# Antibody substitutions against a LexA DNA-binding domain

The target is a LexA repressor DNA-binding domain-containing protein from Bacillus.

Target sequence: MRKITERQFETLQVIENYINEKGFAPTYRELMNMLGLTSPSTVKGLLDALKRKEYVTWEAGSPRTLKVIK

Starting antibody Fv, numbered sequentially along each chain: VH: QVQLVQSGAEVKKPGSSVKVSCKASGGTIGIQIISWVRQAPGQGLEWMGWIVLLKEKANYAQKFQGRVIITADESSNTAYMELNSLKSEDTAVYYCAKHYVDYPGGSSSSGFSWLDIWGQGTMVTVSS VL: DIVLTQTPLSLPVSLGDQASISCRSSQSLLDSNGNNNLHWYLQKPGQSPKLLIYKGSTRFSGVPDRFSGSGSGTDFTLKISRVEAEDLGVYFCSQTDSDGPSTFGAGTKLELK

Predicted complex (target, then binder):
């Protein structure tokens, strides 16, 4: 489904806000903390869903490469 | 940083319509919440409505319901505000502005919002 | 239905004065997290409004520390400790909800005596 959930929309906003404020992408751990999450699998699930919808991309194994592409 | 650039000034006759554009750069319009706010000469700010294209949702101030249409086009990265059945009291500067939404701690509560980036404004003059 | 009432509507000052602008809300702007949904904008002559203070007291990036916001719930104050020429213009308080209408106060014009 192409329709974005509220949690997915929130995640995009948090990523873009961080990049706009800092000038670089958040780390995985920084994103977890900003979303109030304690489980890496939950963050991974959110990011994987957003990538499938073509809203984000990153380079595996490379920190600070997360970006919003829509 | 997101920047918003609006279309140029317009002079319109009563009863006609105007469509003001607001082009985003440095970000994608589809994930933004864009408000339209107007200011009549010598007066304060009046909120007209907002759009979130990705959620296919727009909201209008009751005063403008039925006369205003707010849209966005992802391919041109542009938001639009169309005001119909123009009257002389619609003479104003029309601004687009981007919401910044802060989500405290990942809570499911609604986020705070403020207008962090404003377009330069578009003067619309309605005269006979 | 939130109404924001600003006082005064006009504030004549001399450069170097302290200025104080009040914004009163018809409903509490305090959220469940203890944050206030009240923001301040400055519109200089001939310019678009620009964000000055958000969440009642947080200065936006690049805003000098002579600007401070205070208050909570229904009563909010913007203070300028020493007014400079570039501070002249109209100050608006505002609330904006992520799923509701935005509201602006009528504005306070800060101008030279």
């Amino acid at each position: 489904m192409r329709k974005i959930t509220e949690r997915q929309f929130e995640t995009l906003q948090v990523i873009e806000n961080y990049i706009n404020e800092k000038g670089f992408a958040p780390t995985y751990r920084e994103l977890m903390n900003m979303l109030g999450l304690t489980s890496p699998s939950t963050v991974k699930g959110l990011l994987d869903a957003l990538k499938r919808k073509e809203y984000v991309t990153w380079e595996a194994g490379s920190p600070r490469t997360l970006k919003v592409i829509k | 940083q997101v920047q918003l650039v609006q279309s140029g000034a317009e002079v319109k006759k009563p009863g006609s319509s105007v469509k003001v554009s607001c082009k985003a750069s440095g970000g994608t319009i589809g994930i933004q919440i864009i408000s339209w706010v107007r200011q009549a000469p010598g007066q304060g700010l009046e909120w007209m409505g907002w759009i979130v294209l990705l959620k296919e949702k727009a909201n209008y101030a009751q005063k403008f319901q039925g006369r205003v249409i707010i849209t966005a086009d992802e391919s041109s990265n542009t938001a639009y505000m169309e005001l119909n059945s123009l009257k002389s009291e619609d003479t104003a500067v029309y601004y687009c502005a981007k919401h910044y939404v802060d989500y405290p701690g990942g809570s499911s509560s609604s986020g705070f919002s403020w207008l962090d980036i404003w377009g330069q404004g578009t003067m619309v003059t309605v005269s006979s | 239905d939130i109404v924001l009432t600003q006082t005064p509507l006009s504030l004549p000052v001399s450069l170097g004065d302290q200025a104080s602008i009040s914004c009163r809300s018809s409903q509490s702007l305090l959220d469940s997290n203890g944050n206030n949904n009240l923001h301040w904008y400055l519109q200089k002559p001939g310019q678009s409004p620009k964000l000055l203070i958000y969440k009642g007291s947080t200065r936006f990036s690049g805003v000098p520390d002579r600007f401070s916001g205070s208050g909570s719930g229904t009563d909010f104050t913007l203070k300028i400790s020493r007014v400079e020429a570039e501070d002249l213009g109209v100050y608006f308080c505002s609330q904006t909800d992520s799923d509701g209408p935005s509201t602006f106060g009528a504005g306070t014009k800060l101008e030279l005596k």

Every structure and binding outcome here comes from computation, not measurement.

## The heavy-chain loops

Q: Is heavy-chain Y100R predicted to enhance binding over the starting design?

A: No, binding is essentially unaltered. The start has no reliable pose, whereas Arg100 in CDR-H3 rests against target Asn17 and forms a salt bridge with Glu21. Even so, the start remains the parent sequence, the best design so far.

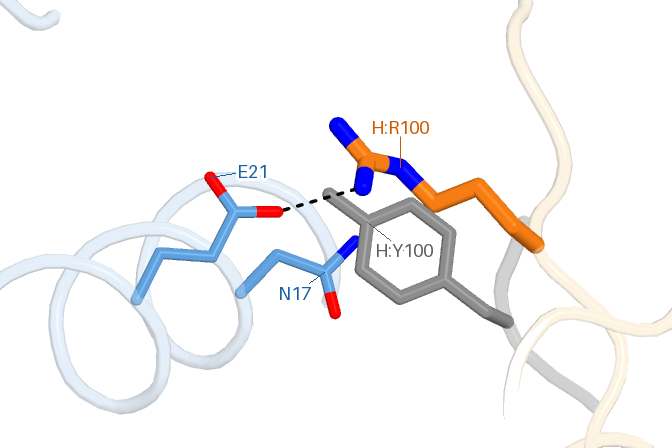
Heavy-chain Y100R beside target Asn17 and Glu21, with the old side chain gray, the new one orange and target residues blue. The close-ups each come from a single predicted structure, whose polar contacts are dashed; the text follows the consensus of the predictions, so the two can differ.

Q: Is heavy-chain L54Y, in CDR-H2, predicted to harm or help the complex?

A: Neither; it is roughly neutral. The pose is uncertain with either leucine or the larger tyrosine, and the candidate is set aside.

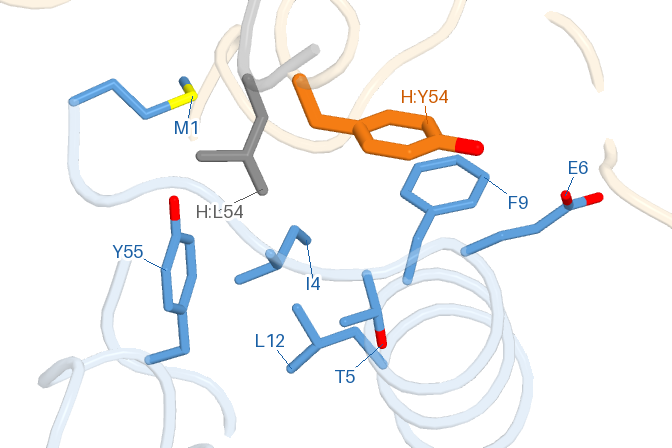
Heavy-chain L54Y with target residues including Ile4, Phe9 and Tyr55.

Q: With heavy-chain G105P, would the modelled complex be more or less stable?

A: About equally stable. Proline should stiffen CDR-H3, but no dependable pose emerges, and Gly105 stays.

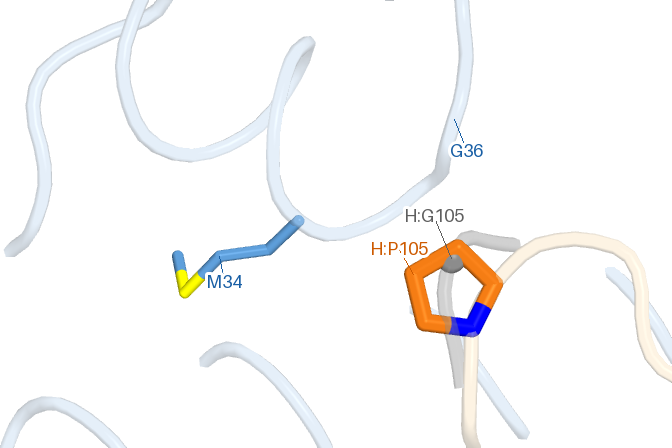
Heavy-chain G105P with target Met34 and Gly36.

Q: How does heavy-chain I31Y stack up against the parent sequence on predicted binding?

A: Behind it. An aromatic ring may fit this CDR-H1 position poorly, though neither design has a pose firm enough to show why. Ile31 stays.

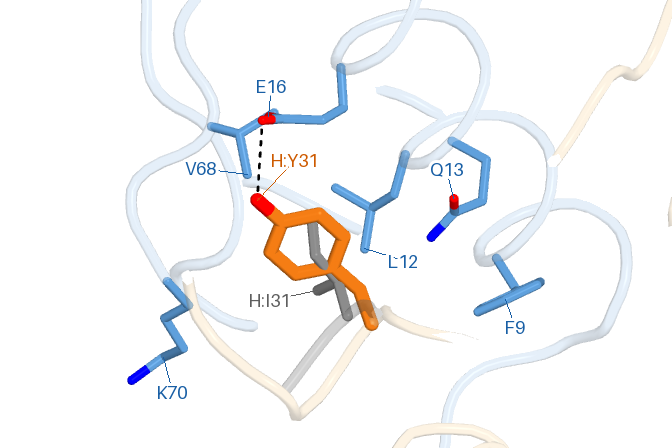
Heavy-chain I31Y with target residues including Leu12, Gln13 and Glu16.

Q: Does heavy-chain V52L enhance predicted binding?

A: No, it is about the same. Leu52 in CDR-H2 meets target Phe9, a reasonable hydrophobic pairing, but brings no clear advantage and is dropped.

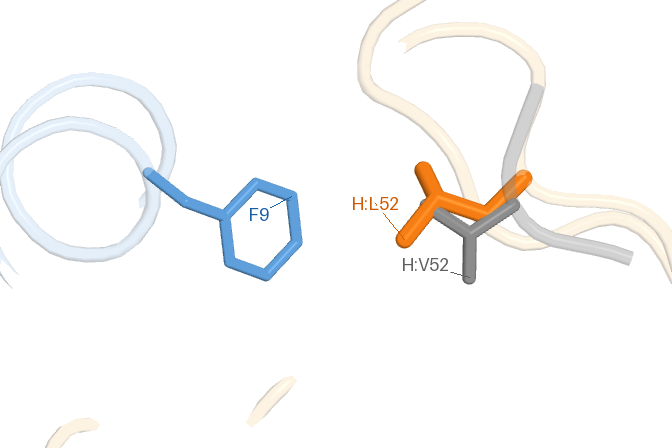
Heavy-chain V52L with target Phe9.

Q: Is heavy-chain L53R harmful or helpful in the model?

A: Roughly neutral. The new CDR-H2 arginine finds no lasting partner on the target, and the parent sequence is unchanged.

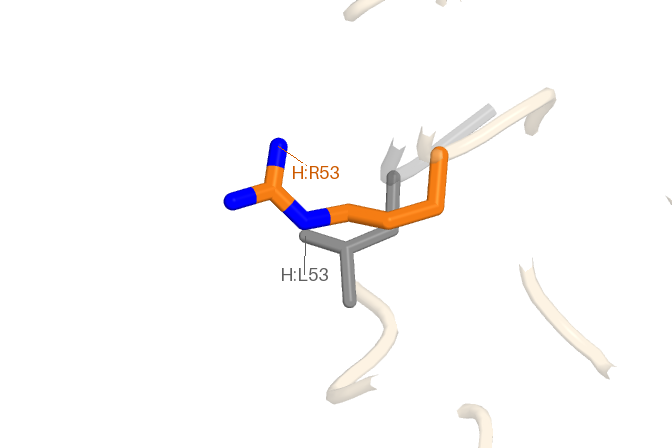
Heavy-chain L53R, with no target residue near enough to draw.

Q: Would heavy-chain L53R+Y100R+S107G make the predicted complex more or less stable?

A: More stable, and this candidate becomes the parent sequence. Where the start had no settled pose, Arg100 again engages target Asn17 and Glu21, Arg53 grazes Met1, and Gly107 in CDR-H3 brushes Leu35. Neither arginine helped alone and S107G is untested alone, so the credit belongs to the combination.

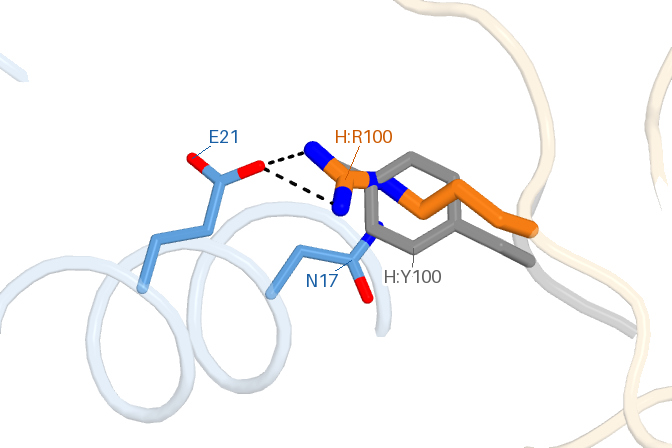
Heavy-chain Y100R with target Asn17 and Glu21.

## CDR-H2 and the target's N-terminal end

Q: How does heavy-chain K55L compare with the parent sequence on predicted binding?

A: Roughly level, so it is not kept. Lys55 forms a salt bridge with target Glu6 and leans on Phe9. Leucine gives up the charge pair but packs against Ile4, Glu6 and Phe9.

Nearby, heavy-chain Leu54 gains a backbone hydrogen bond with target Ile4, and heavy-chain Ile33 and Glu56 reach target Phe9 and Lys3. Heavy-chain Thr28 and Ile31 lose hold of target Glu16, however, so gains and losses may cancel.

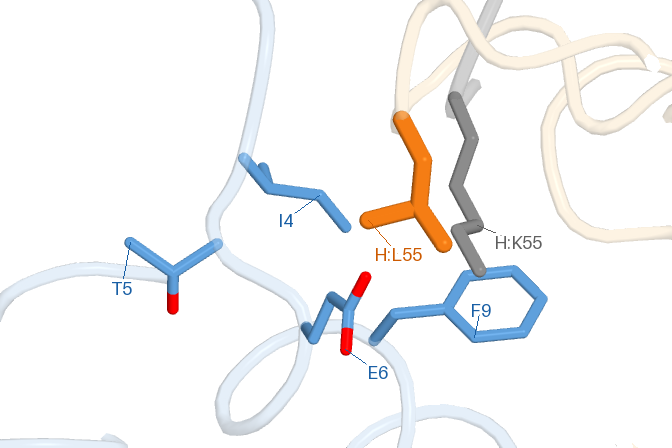
Heavy-chain K55L with target Ile4, Thr5, Glu6 and Phe9.

Q: Is heavy-chain L54A+R100Y+F112Y predicted to enhance binding?

A: No, it reduces binding and is discarded. In the parent sequence, Leu54 contacts target Ile4 and Tyr55, Arg100 pairs with Glu21, and Phe112 in CDR-H3 has no regular contact. The candidate has no reliable pose. Losing the salt bridge is a plausible cause, but the substitutions cannot be separated here.

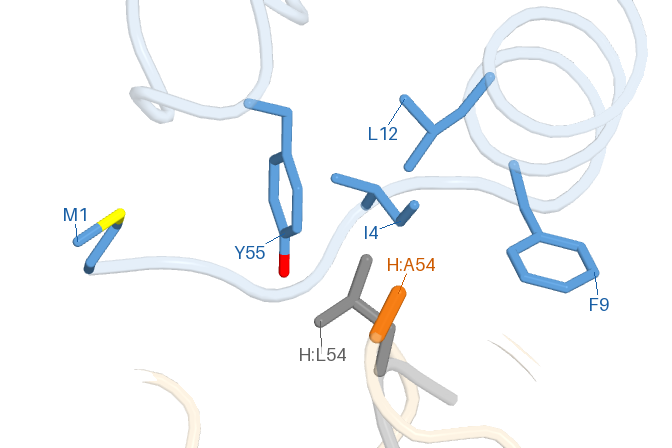
Heavy-chain L54A with target residues including Ile4, Phe9 and Tyr55.

Q: Is heavy-chain L54A alone predicted to be harmful or helpful?

A: Very helpful, and it joins the parent sequence. Alanine keeps leucine's contacts with target Ile4 and Tyr55 and adds a backbone-to-backbone hydrogen bond with Ile4. Heavy-chain Ile31, Ile33 and Glu56 gain contacts with target Tyr55, Phe9 and Lys3, respectively, while heavy-chain Thr28 loses its backbone bond to target Glu16.

The small side chain probably lets the loop sit more snugly. The previous candidate's setback therefore seems to involve R100Y, F112Y or both.

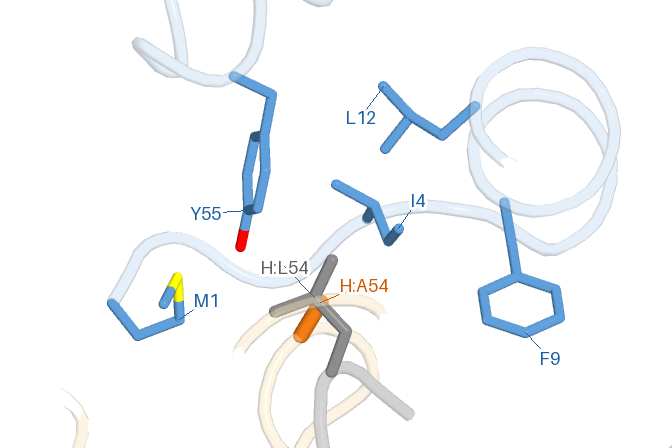
Heavy-chain L54A with target Met1, Ile4, Phe9, Leu12 and Tyr55.

## CDR-H1 and the neighbouring loops

Q: With heavy-chain Q32R, would the modelled complex be more or less stable?

A: Much less stable, so Gln32 stays. This CDR-H1 glutamine hydrogen-bonds to target Glu16. Arginine might seem a natural partner for glutamate, yet the pose becomes uncertain, perhaps because the longer side chain does not fit.

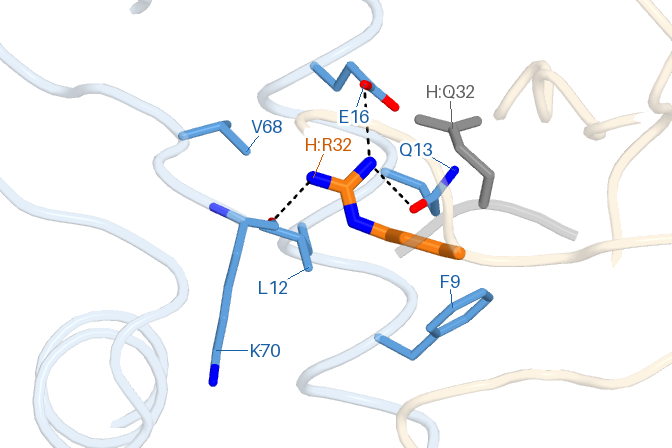
Heavy-chain Q32R with target residues including Gln13 and Glu16.

Q: Where does heavy-chain G106E stand against the parent sequence on predicted binding?

A: Far behind, and it is dropped. Gly106 in CDR-H3 lightly touches target Glu10, Met34 and Leu35, while glutamate holds no consistent contact. The loop may need glycine's small size or flexibility.

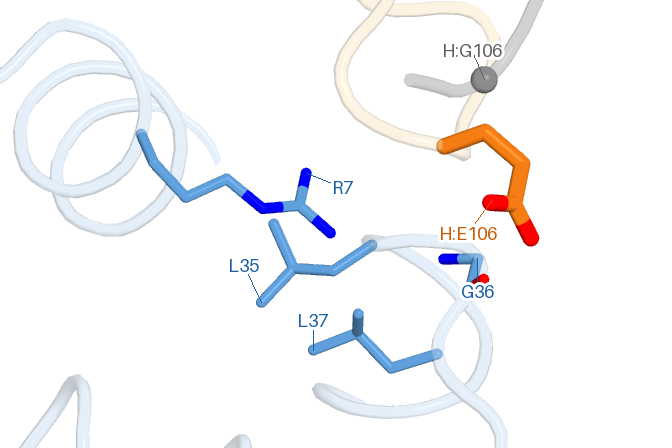
Heavy-chain G106E with target Arg7, Leu35, Gly36 and Leu37, the old binder laid onto the new pose.

Q: Does heavy-chain E56P enhance predicted binding?

A: No, it sharply reduces it, and Glu56 stays. The glutamate lies against target Lys3, whereas proline leaves no trustworthy pose. Its ring may distort CDR-H2 close to the backbone bond made by heavy-chain Ala54.

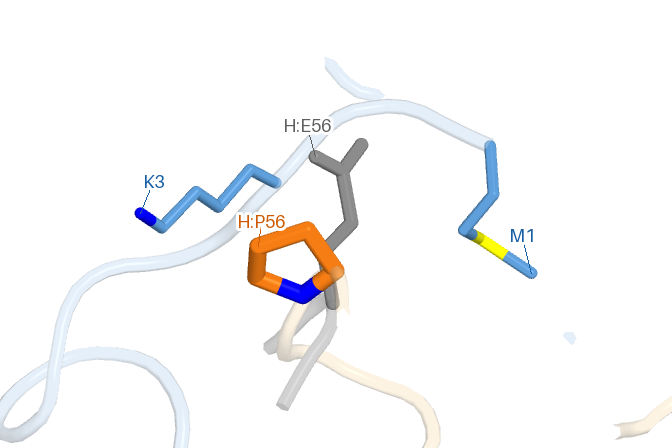
Heavy-chain E56P with target Met1 and Lys3, the variant laid onto the earlier design's pose.

Q: Is heavy-chain T28I expected to harm or help the complex?

A: It is very harmful and is not kept. Thr28 in CDR-H1 packs against target Lys70 and hydrogen-bonds to its backbone. Isoleucine lacks the hydroxyl and makes no lasting contact. Heavy-chain Ala54 also loses its bond to target Ile4, though it gains contact with Phe9, suggesting that the threonine helps position the wider interface.

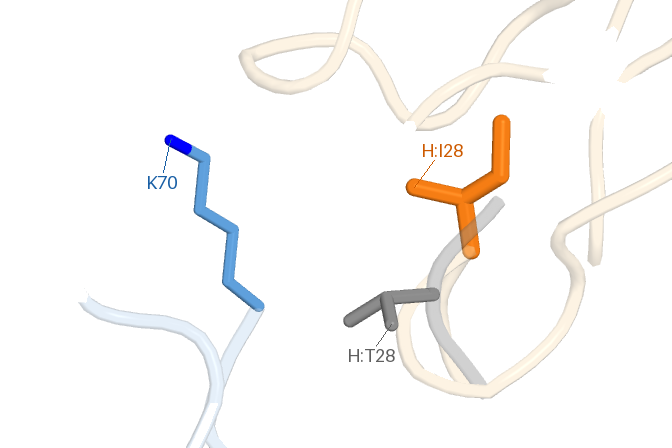
Heavy-chain T28I with target Lys70.

Q: Would heavy-chain I31Q leave the predicted complex more or less stable?

A: Far less stable, so Ile31 stays. Isoleucine nestles against target Leu12, Glu16 and Tyr55, and its backbone bonds to Gln13. With glutamine, no clear pose remains. Given tyrosine's earlier result, the site seems to favor a compact hydrophobic side chain.

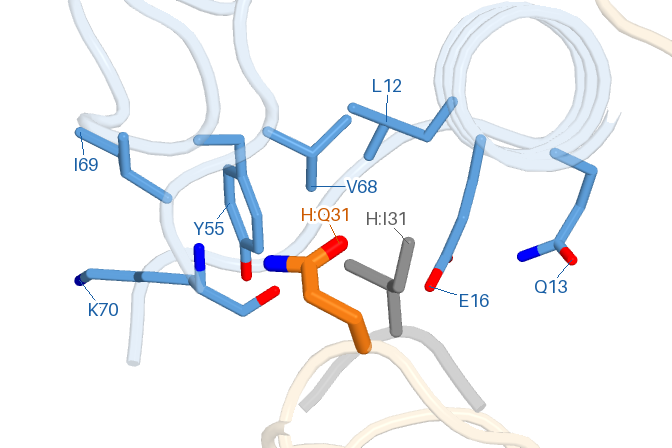
Heavy-chain I31Q with target residues including Leu12, Glu16 and Tyr55, the variant laid onto the earlier design's pose.

Q: How does I31L+G106R+D99E, with D99E in the light chain and the others in the heavy chain, compare on predicted binding?

A: It falls far behind the parent sequence and is discarded, with no reliable pose. Leucine changes the branching at heavy-chain 31, and arginine adds bulk at heavy-chain 106. Light-chain Asp99 in CDR-L3 sits near target Glu6, and glutamate retains that like charge. No single substitution can be blamed.

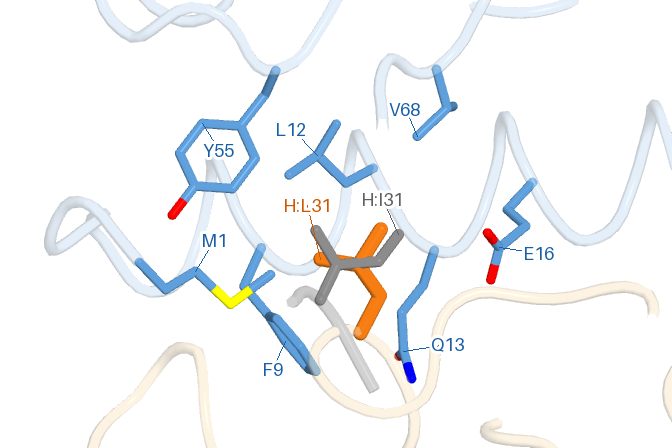
Heavy-chain I31L with target residues including Leu12, Gln13, Glu16 and Tyr55.

## CDR-H2 around target Glu6

Q: Is heavy-chain K57Y predicted to enhance binding?

A: No, it greatly reduces binding, and Lys57 stays. Neither side chain contacts the target consistently, and light-chain Asp99 is no longer close to target Glu6, which should ease repulsion. The contacts do not explain this result.

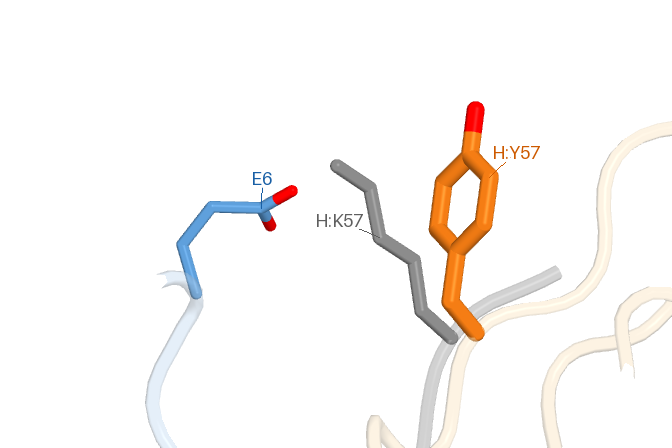
Heavy-chain K57Y with target Glu6.

Q: Is heavy-chain K55L predicted to harm or help now that Ala54 is its neighbour?

A: It helps, and is carried forward. Leu55 keeps lysine's packing against target Ile4, Glu6 and Phe9, while heavy-chain Lys57 takes over the salt bridge to Glu6. Heavy-chain Glu74 gains a hydrogen bond to the backbone of target Met1, and heavy-chain Ile31 trades target Leu12 for Lys70. Light-chain Asp99 no longer lies near target Glu6.

The same substitution was neutral beside heavy-chain Leu54. The replacement salt bridge, absent then, may account for the difference.

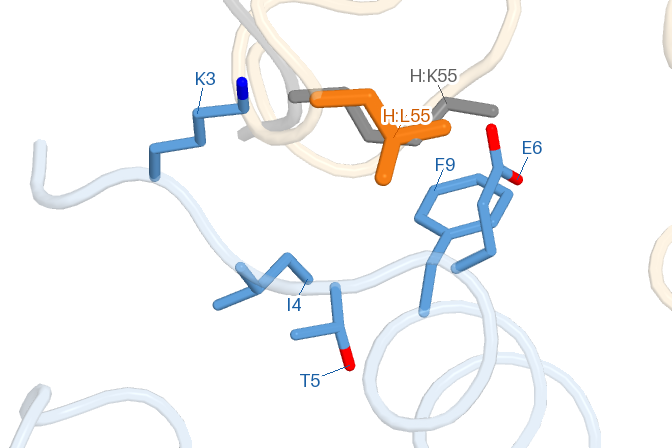
Heavy-chain K55L with target Lys3, Ile4, Thr5, Glu6 and Phe9.

## What the target wants from a binder

The best design carries heavy-chain L53R+L54A+K55L+Y100R+S107G. It has a confidently modelled interface and is predicted to bind far better than the start.

Final sequence: VH: QVQLVQSGAEVKKPGSSVKVSCKASGGTIGIQIISWVRQAPGQGLEWMGWIVRALEKANYAQKFQGRVIITADESSNTAYMELNSLKSEDTAVYYCAKHRVDYPGGGSSSGFSWLDIWGQGTMVTVSS VL: DIVLTQTPLSLPVSLGDQASISCRSSQSLLDSNGNNNLHWYLQKPGQSPKLLIYKGSTRFSGVPDRFSGSGSGTDFTLKISRVEAEDLGVYFCSQTDSDGPSTFGAGTKLELK

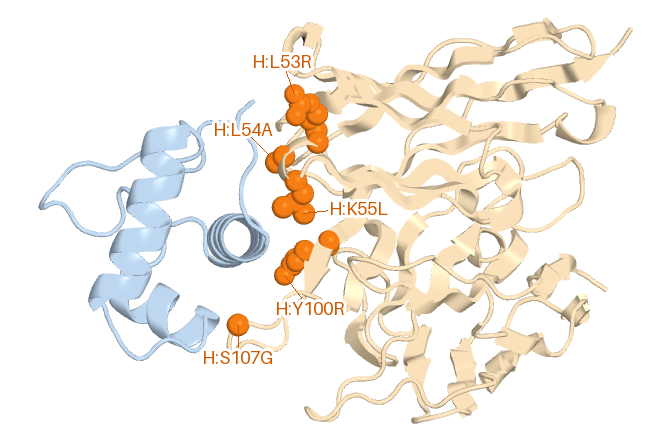
The final complex, with the target pale blue, the binder pale orange and side chains that differ from the start as orange spheres.

The predictions favor an interface carried by the heavy chain. At the target's N-terminal end, they favor small Ala54, bonded backbone to backbone with target Ile4, and hydrophobic Leu55, which joins heavy-chain Ile33 and Val52 around target Phe9. Heavy-chain Lys57 supplies a positive charge for target Glu6, and framework Glu74 a negative one for target Lys70.

In CDR-H1, they favor Thr28's hydroxyl for the backbone of target Lys70, compact Ile31 against target Tyr55, and neutral, polar Gln32 for target Glu16. In CDR-H3, Arg100 pairs with target Glu21 and Asn17, although it gave no gain alone. The backbone of heavy-chain Val101 also bonds to target Asn17, and heavy-chain Tyr103 covers target Glu10 and Gln13.

Within the heavy chain, the predictions disfavor isoleucine at 28, tyrosine or glutamine at 31, arginine at 32, proline at 56, tyrosine at 57 and glutamate at 106. They also suggest retesting a neutral substitution once its neighbours have changed.